# Mutations of a minibinder against a Mesorhizobium sugar phosphate isomerase/epimerase family protein

Target sequence, possibly one domain of the protein: MPRTISVSTALFDGYSMELAIGEIALAGAIHVEPAFIRGYVDFEEGMFTTTNASRLRATAEAAGLGIKAVSAHLDLSGPDAVDALSRRIAFAAGLGASSLITNAGPMTKRAGIRKAIDAVLPRLEQSGVALALENPGHGRGDLLGNARM

Starting minibinder, 64 residues: MRIVHIPRYDLKPGDDLDEVIDDLEARYADEPGILSITDDSPEARAELHAAGFFDRLRRLRKAA

Modelled complex:
């Protein structure tokens, strides 16, 4: 299959990751995009570990689903952006994902966002994980703080 | 290669997830890359709620 059609667990806001994976599999999908987005899903920064990546990957595989992308949003303009982004890159690699999806942050902080991305380029190269940036105006990781600017 | 674009399809009110999956697979069969089905805006999420998407999930949970 040349195009991978993936279904985001963000569609199942308010339900567990396990329930979302089951429903996506029942709908006939063969790929899932696990989503960790503030305002949609409660999660701790400490969850982005190799052990948790292996567990989530196994859960998806048991349901017959592969993982090609993971959505794990953060504000790339924040003071911990490089460390937080590095943890997510390693987590994505542990999932076997080829892509990590994030919202970039406020457009007014483009220079800081660029700097954070530049800082993690070696980690992206070493892991083979690509970074996919979402348009800030779509509001996926920012339900109450609409990034209309 | 390290910075990519992943196209998104915002699931709309009235969409059936299995039908959307099948249609997108057929439509993009010859194109490489990832396309993700999601609800990536507050407007799309509000429309899904208004169409009863979350109510359908509640019924499925009760049936299980």
């Amino acid at each position: 299959m040349p195009r991978t059609i993936s279904v985001s667990t963000a569609l199942f806001d308010g339900y567990s990751m396990e329930l979302a994976i089951g429903e996506i599999a029942l709908a006939g999908a063969i790929h899932v995009e696990p989503a960790f987005i503030r305002g949609y899903v409660d999660f701790e920064e400490g969850m982005f570990t190799t052990t948790n990546a292996s567990r989530l990957r196994a859960t998806a595989e048991a349901a017959g689903l592969g993982i090609k992308a993971v959505s794990a949003h953060l504000d790339l303009s924040g003071p911990d952006a490089v460390d937080a982004l590095s943890r997510r890159i390693a987590f994505a690699a542990g999932l076997g994902a080829s892509s990590l999806i994030t919202n970039a942050g406020p457009m007014t902080k483009r220079a800081g966002i660029r700097k954070a991305i530049d800082a993690v380029l070696p980690r992206l190269e070493q892991s083979g994980v690509a970074l996919a940036l979402e348009n800030p105006g779509h509001g996926r990781g920012d339900l109450l703080g609409n990034a209309r600017m | 290669m390290r910075i990519v674009h992943i196209p998104r399809y915002d699931l709309k009110p009235g969409d059936d997830l299995d039908e959307v999956i099948d249609d997108l697979e057929a439509r993009y069969a010859d194109e490489p890359g990832i396309l993700s089905i999601t609800d990536d805006s507050p407007e799309a999420r509000a429309e899904l709620h208004a169409a009863g998407f979350f109510d359908r999930l509640r019924r499925l949970r009760k049936a299980a």

The site spanned target strands and the neighbouring helices and loops. The binder's N-terminal loop lay along target Ala130 to Ala132, and its second strand paired with target Thr4 to Ser8. Its first helix covered target Ile5, Val7 and Ala27, while its second and third helices approached target Phe12, Asp13 and Tyr40.

All structures and binding effects described here were computed, not measured. In each round, a script chose mutations in the binder and applied them to the running best.

## The paired strand and flanking helices

Round 1 changed Leu24 to Phe in the first helix and Leu35 to Tyr in the second strand. Both leucines had touched target Ile5; Leu35 also met target Arg3 and made backbone hydrogen bonds with target Thr4 and Ser6. The prediction was a regression from the running best. No reliable pose emerged, although the rings may have crowded the strand pairing.

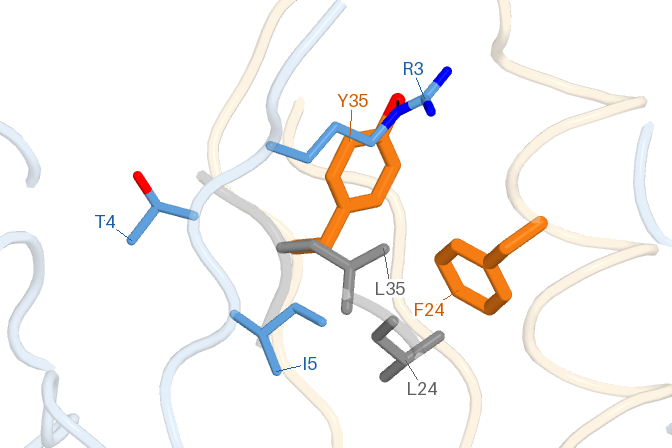
Leu35 to Tyr and Leu24 to Phe beside target Arg3, Thr4 and Ile5, with old side chains gray, new ones orange and target residues blue. Throughout, dashed lines are the polar contacts of just the one model drawn; the description keeps to bonds found in a majority of the models.

Round 2 changed His49 to Arg in the second helix and Phe54 to Leu in the third. His49 had no steady partner, and Phe54 only grazed target Leu11 and Tyr15. Following these mutations, the binder was predicted to bind more tightly, and both were carried forward. Arg49 hydrogen-bonded to the backbone of target Asp13, and Leu54 packed against target Phe12, Tyr15 and Glu23. Binder Phe53 also reached target Phe12, and binder Arg58 formed a salt bridge with target Glu23. A longer hydrogen-bond donor and a smaller hydrophobe may together have seated these helices better.

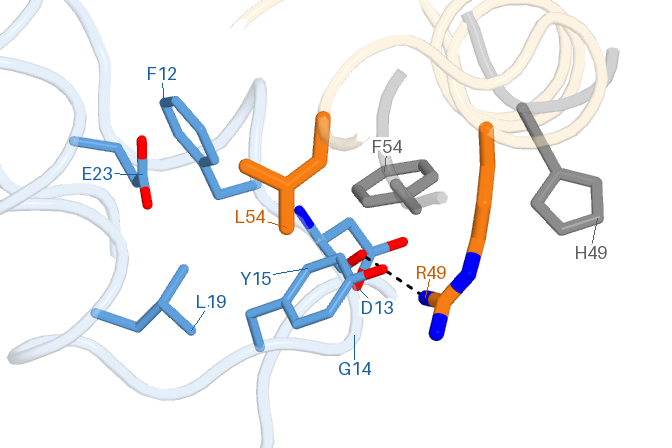
Phe54 to Leu and His49 to Arg near target Phe12, Asp13, Tyr15 and Glu23, with the old binder laid onto the new pose.

Round 3 changed Tyr28 to Leu in the first helix and Leu35 to Met. Tyr28 had rested on target Arg3, and Leu35 on target Ile5. Relative to the running best, the pair greatly weakened the predicted association. The binder could not be placed with confidence. Losing an aromatic face against arginine, or adding a flexible side chain to the strand, could have contributed.

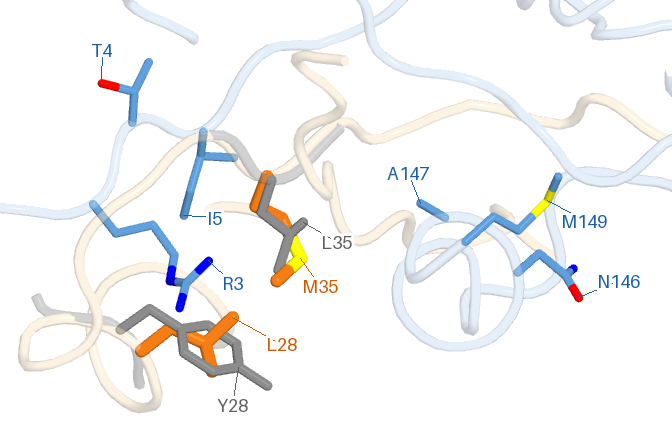
Leu35 to Met and Tyr28 to Leu near target Arg3, Thr4 and Ile5.

Round 4 changed Leu17 to Gln in the first helix and Arg45 to Lys in the second. Leu17 had covered target Val7 and Ala27, while Arg45 lay against target Tyr40 and formed a salt bridge with target Asp13. The computed result was a large regression, without a dependable pose. Since lysine preserved the charge, the polar glutamine in a hydrophobic patch seemed the likelier cause.

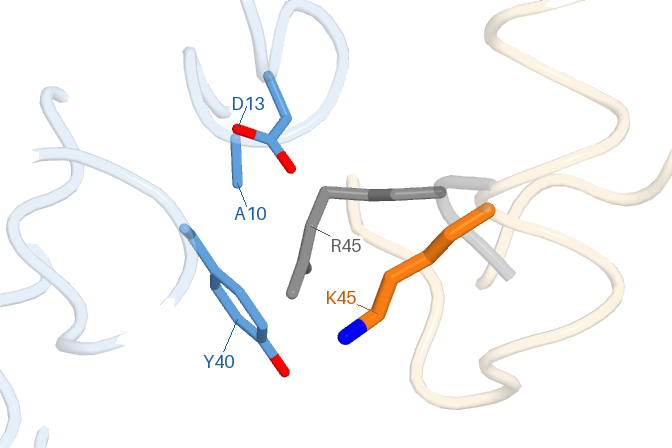
Arg45 to Lys near target Ala10, Asp13 and Tyr40, with the variant laid onto the earlier pose.

## The N-terminal loop and the region around target Tyr40

Round 5 changed Val4 to Leu and Tyr28 to Trp. Val4 had sat against target Ala130 and Ala132, its backbone bonded to target Leu131, and Tyr28 had contacted target Arg3. Following these mutations, the binder was expected to bind far less tightly. Its placement was uncertain; either larger side chain might have fitted poorly.

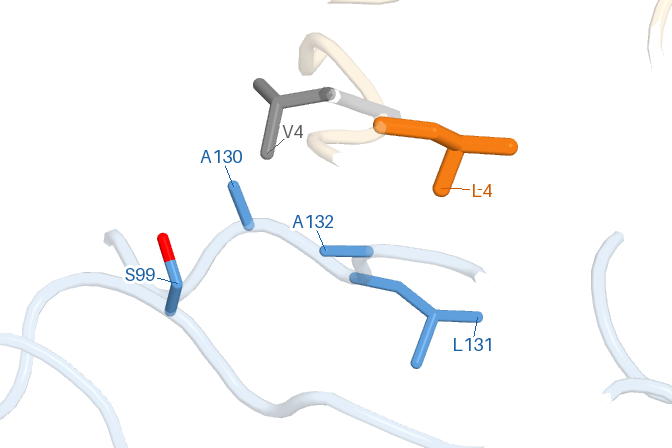
Val4 to Leu beside target Ser99, Ala130, Leu131 and Ala132.

Round 6 combined Val4 to Leu, at the same target alanines, with Ser41 to Phe, at a loop position that had brushed target Tyr40. The mutations greatly weakened the modelled association and left no trustworthy pose. The recurrence cast suspicion on Leu4, which lacks valine's preference for an extended backbone, but it was never tested alone.

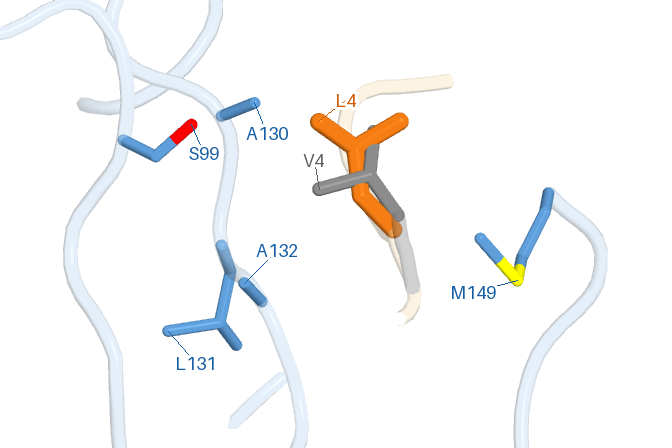
Val4 to Leu with target Ser99, Ala130 to Ala132 and Met149.

Round 7 changed Thr38 to Ala in the second strand and Arg45 to Tyr. Thr38 had hydrogen-bonded to target Ser8, and Arg45 had engaged target Asp13 and Tyr40. A large regression from the running best was predicted. New contacts could not be assigned, but losing a strand-favoring hydrogen-bond partner and adding a rigid ring were both plausible costs.

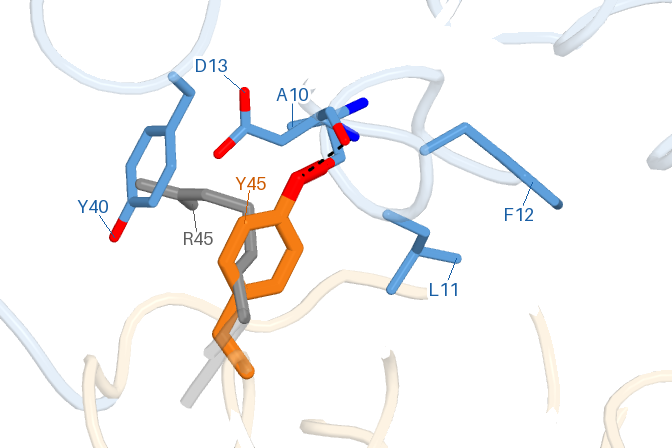
Arg45 to Tyr near target Ala10 to Asp13 and Tyr40.

Round 8 changed Ile37 to His in the paired strand and Arg61 to Tyr in the third helix. Ile37 had packed against target Ile5 and Val7; Arg61 had touched target Leu26 and formed a salt bridge with target Glu23. Following these mutations, much looser binding was predicted, with no well-defined pose. The exchange probably sacrificed hydrophobic packing, charge pairing or both.

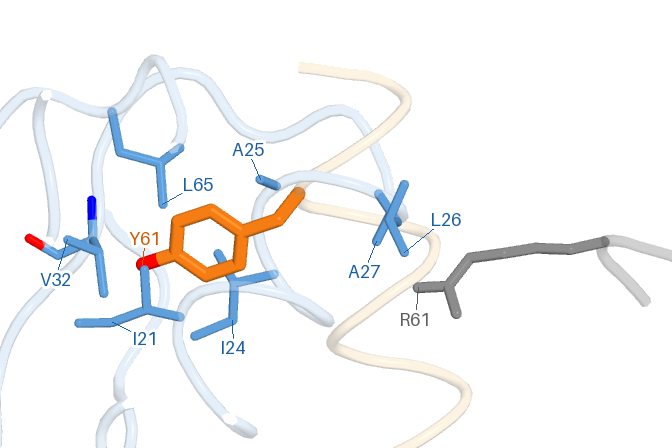
Arg61 to Tyr near target Ile24 to Ala27, with the variant laid onto the earlier pose.

Round 9 changed Asp39 to Val, just beyond the paired strand, and Arg45 to Ala. Asp39 had lain against target Leu11, and Arg45 against target Asp13 and Tyr40. Relative to the running best, the pair strengthened the predicted association and was carried forward. Val39 packed against target Ala10, Leu11 and Tyr40, with a backbone hydrogen bond to that tyrosine, and binder Pro42 reached target Gly39. Ala45 made only glancing contact. Placing a nonpolar residue on this hydrophobic patch, perhaps helped by the room alanine left, apparently outweighed the lost salt bridge.

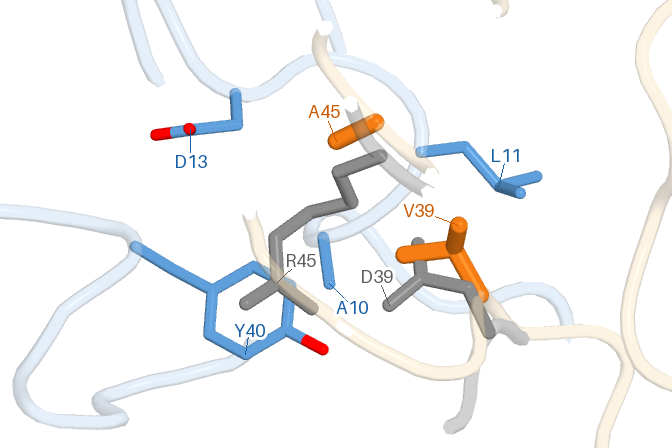
Asp39 to Val and Arg45 to Ala with target Ala10, Leu11, Asp13 and Tyr40.

Round 10 changed Val4 to Tyr and Ala29 to Ile. Val4 had contacted target Ala130 and Ala132, while Ala29, in a loop, skimmed target Met1 to Arg3. The prediction was a regression. Ile29 gained nothing, and Tyr4 added hydrogen bonds to target Ser99 and the backbone of target Leu133. However, binder Arg2 and Ile3 lost their hold on target Leu131, suggesting that the ring was accommodated at its neighbours' expense.

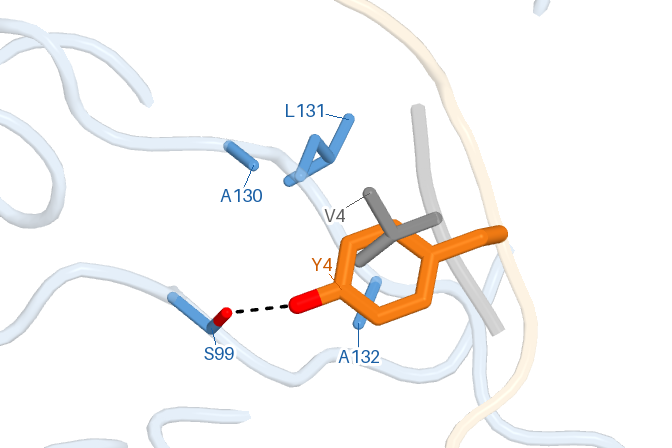
Val4 to Tyr beside target Ser99 and Ala130 to Ala132.

## The second and third helices and the binder's loops

Round 11 changed Ala45 to Ser and Arg58 to Lys. Ala45 had grazed target Ala10 and Asp13, and Arg58 had paired with target Glu23. Following these mutations, the binder was predicted to bind about as tightly as the running best, which was retained. Ser45 remained peripheral, Lys58 had no steady partner, and binder Leu54 lost contact with target Glu23. The Arg58 salt bridge therefore seemed dispensable, as solvent-exposed ones often are.

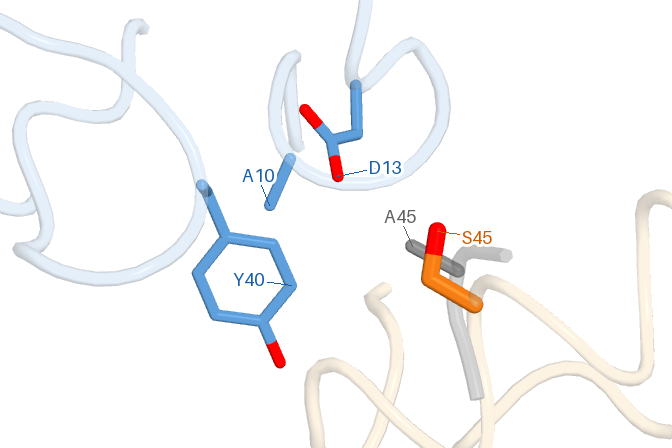
Ala45 to Ser near target Ala10, Asp13 and Tyr40.

Round 12 changed Arg8 to His in the first strand and Leu54 to Ala. Arg8 had formed a salt bridge with target Glu134, and Leu54 had rested on target Tyr15 and Glu23. Relative to the running best, the pair sharply weakened the computed association. His8 hydrogen-bonded to target Glu134 and His138, but Ala54 made no steady contact. Binder Arg58 also lost target Glu23, and binder Arg61 lost target Leu26. The new bonds apparently could not offset the missing charge and a loosened third helix.

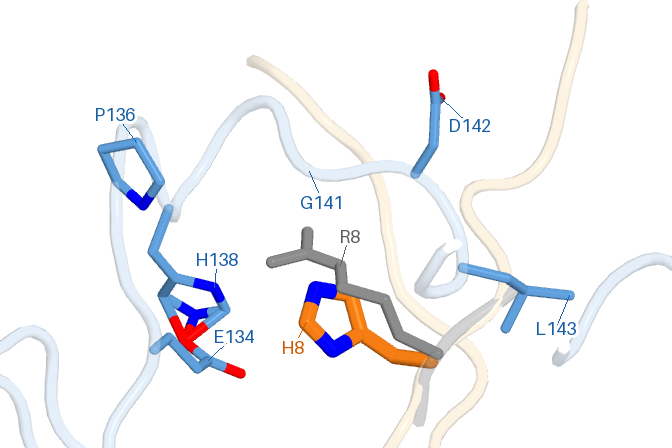
Arg8 to His near target Glu134, His138 and Leu143.

Round 13 changed Val39 to Pro and Ser41 to Asp. Both backbones had hydrogen-bonded to target Tyr40, and Val39 also covered target Ala10 and Leu11. The modelled outcome was a regression. Asp41 kept its bond, whereas Pro39 kept only the packing. Proline's constrained backbone, which lacks an amide hydrogen, or the added negative charge may have been responsible.

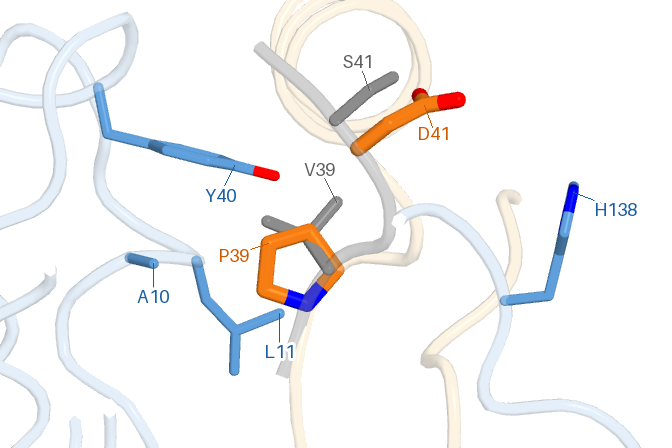
Val39 to Pro and Ser41 to Asp with target Ala10, Leu11, Tyr40 and His138.

Round 14 changed Ile3 to Leu and Arg49 to Gly. Ile3 had touched target Leu131, while Arg49 lay on target Tyr15 and held target Asp13 through a hydrogen bond and a salt bridge. Following these mutations, the binder was expected to bind less tightly. Leu3 preserved its contact, but Gly49 had none, pointing to the lost arginine and possibly a less stable helix.

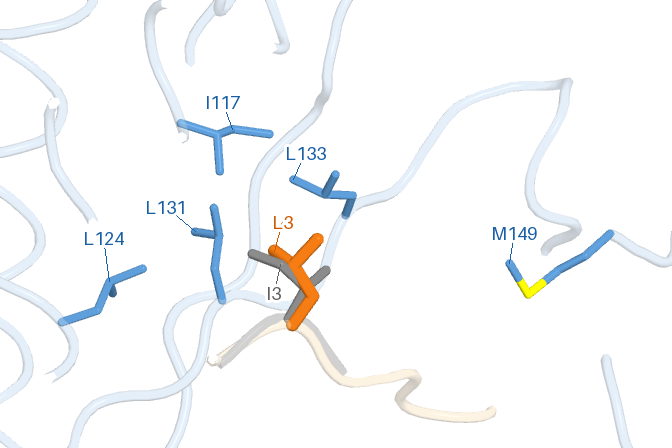
Ile3 to Leu among target Ile117, Leu124, Leu131 and Leu133.

## The ends of the interface and the central strand

Round 15 changed Met1 to Phe and Ala45 to Thr. Met1 had scarcely reached target Ala130, and Ala45 had brushed target Ala10 and Asp13. The prediction showed essentially no change, and the running best stood. Phe1 met target Arg114 and Thr45 met target Leu11, but binder Val39 lost its bond to target Tyr40 and binder Phe53 left target Phe12. These and other shifts may have cancelled out.

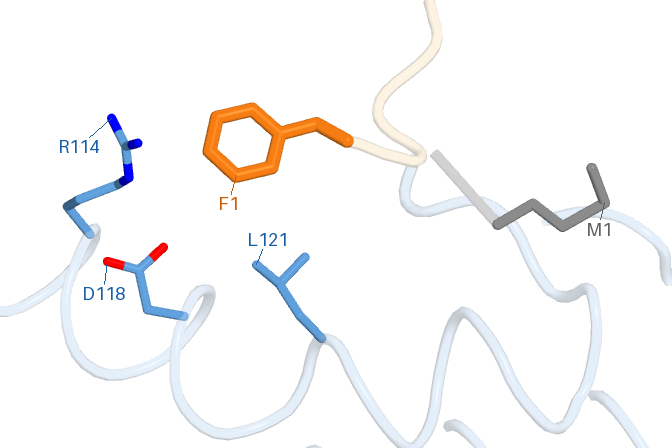
Met1 to Phe near target Arg114, Asp118 and Leu121, with the old binder laid onto the new pose.

Round 16 changed Leu35 to Ile and Leu54 to Pro. Leu35 had contacted target Ile5, and Leu54 target Tyr15 and Glu23. Following these mutations, predicted binding was about as tight as before, and neither was adopted. Ile35 maintained the strand pairing, and Pro54 packed against target Phe12, Tyr15 and Glu23. Although proline often disrupts helices, its ring seemed to supply packing that alanine had not.

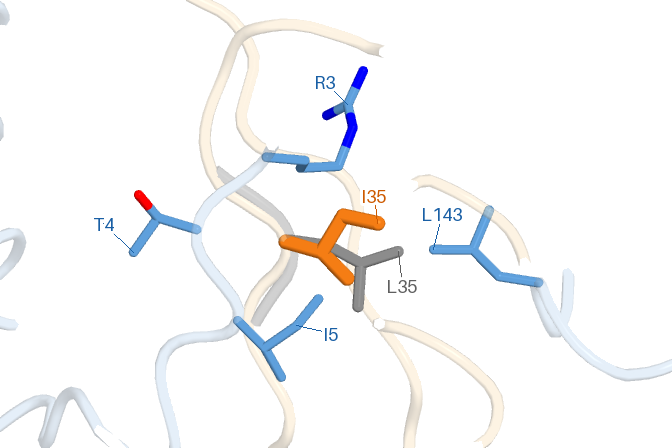
Leu35 to Ile beside target Arg3, Thr4, Ile5 and Leu143.

Round 17 changed Met1 to Phe and Val39 to Leu. Met1 had grazed target Ala130, whereas Val39 had nestled against target Ala10, Leu11 and Tyr40. Relative to the running best, the pair greatly weakened the predicted association, and no reliable pose remained. Because Phe1 had been tolerated in round 15, leucine was probably too large or the wrong shape for position 39.

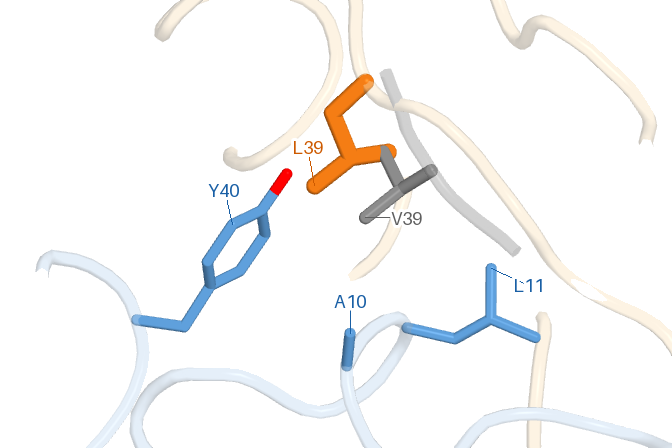
Val39 to Leu near target Ala10, Leu11 and Tyr40, with the variant laid onto the earlier pose.

Round 18 changed Glu25 to Ala in the first helix and Asp55 to Glu in the third. Glu25 had lain against target Ile5, and Asp55 had no steady partner. The prediction was an improvement on the running best, and both mutations were kept. Ala25 hardly reached target Ile5, and Glu55 remained unengaged. Binder Glu31 gained packing against target Arg3, while binder Leu35 lost target Ile5. These contacts did not clearly explain the gain, although removing a charge beside a hydrophobic residue might have helped.

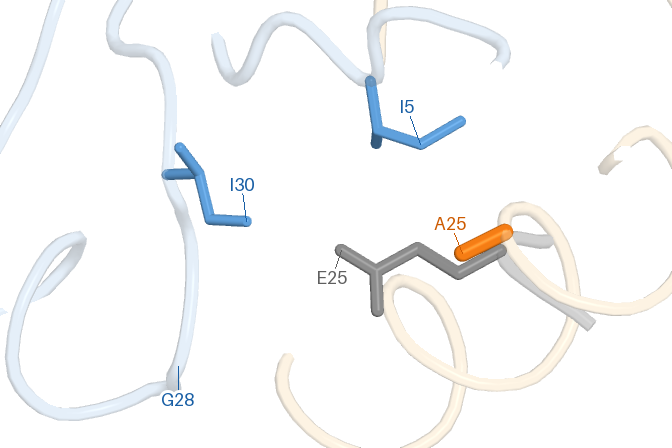
Glu25 to Ala near target Ile5, Gly28 and Ile30.

Round 19 changed Arg2 to Tyr and Val4 to Tyr. Arg2 had rested on target Leu124 and Glu125, and Val4 on target Ala130 and Ala132. Following these mutations, the binder was predicted to bind less tightly. Tyr2 no longer touched target Glu125. Tyr4 again bonded to target Ser99 and Leu133, and binder Ile3 again lost target Leu131, consistent with a bulky residue at position 4 disturbing the loop.

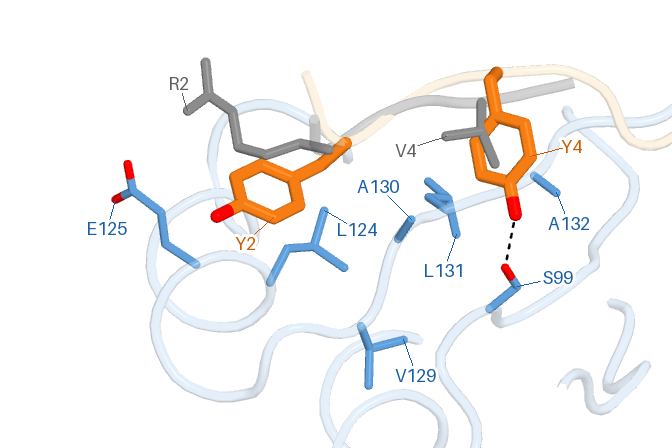
Arg2 to Tyr and Val4 to Tyr with target Ser99, Leu124, Glu125 and Ala130 to Ala132.

## The whole interface

The best design came from round 18 and was predicted to bind far better than the start. It carried Glu25 to Ala, Asp39 to Val, Arg45 to Ala, His49 to Arg, Phe54 to Leu and Asp55 to Glu.

Final sequence: MRIVHIPRYDLKPGDDLDEVIDDLAARYADEPGILSITVDSPEAAAELRAAGFLERLRRLRKAA

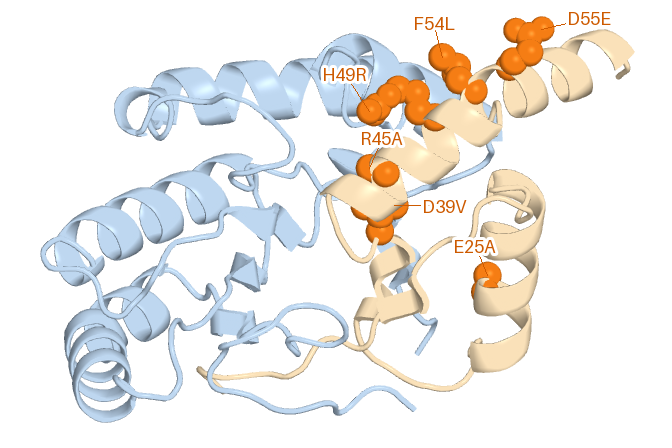
The final complex, with the target pale blue, the binder pale orange and side chains that differ from the start as orange spheres.

The predictions favored a binder that paired its backbone with two target segments, Thr4 to Ser8 and the strand around Leu131, supported by closely fitting aliphatic side chains. On the binder, this meant Val4, Leu or Ile at 35, and Ile37, with Leu17 covering target Val7 and Ala27 and Tyr28 lying against target Arg3. Because mutations came in pairs, these individual preferences remained inferences.

Around target Ala10, Leu11 and Tyr40, the favored binder had valine at 39 and a small residue, Ala, Ser or Thr, at 45. At 54 it had a medium-sized nonpolar side chain reaching target Tyr15, and at 25 an alanine. Binder arginines at 8, 49 and 61 faced target Glu134, Asp13 and Glu23, respectively, whereas Arg58 appeared replaceable.

The predictions disfavored binders with residues larger than valine at 4 or 39, proline at 39, Tyr or Met at 35, polar residues at 17 or 37, or truncated side chains at 49 or 54. Extra hydrogen bonds brought no predicted benefit when they came with the loss of existing packing.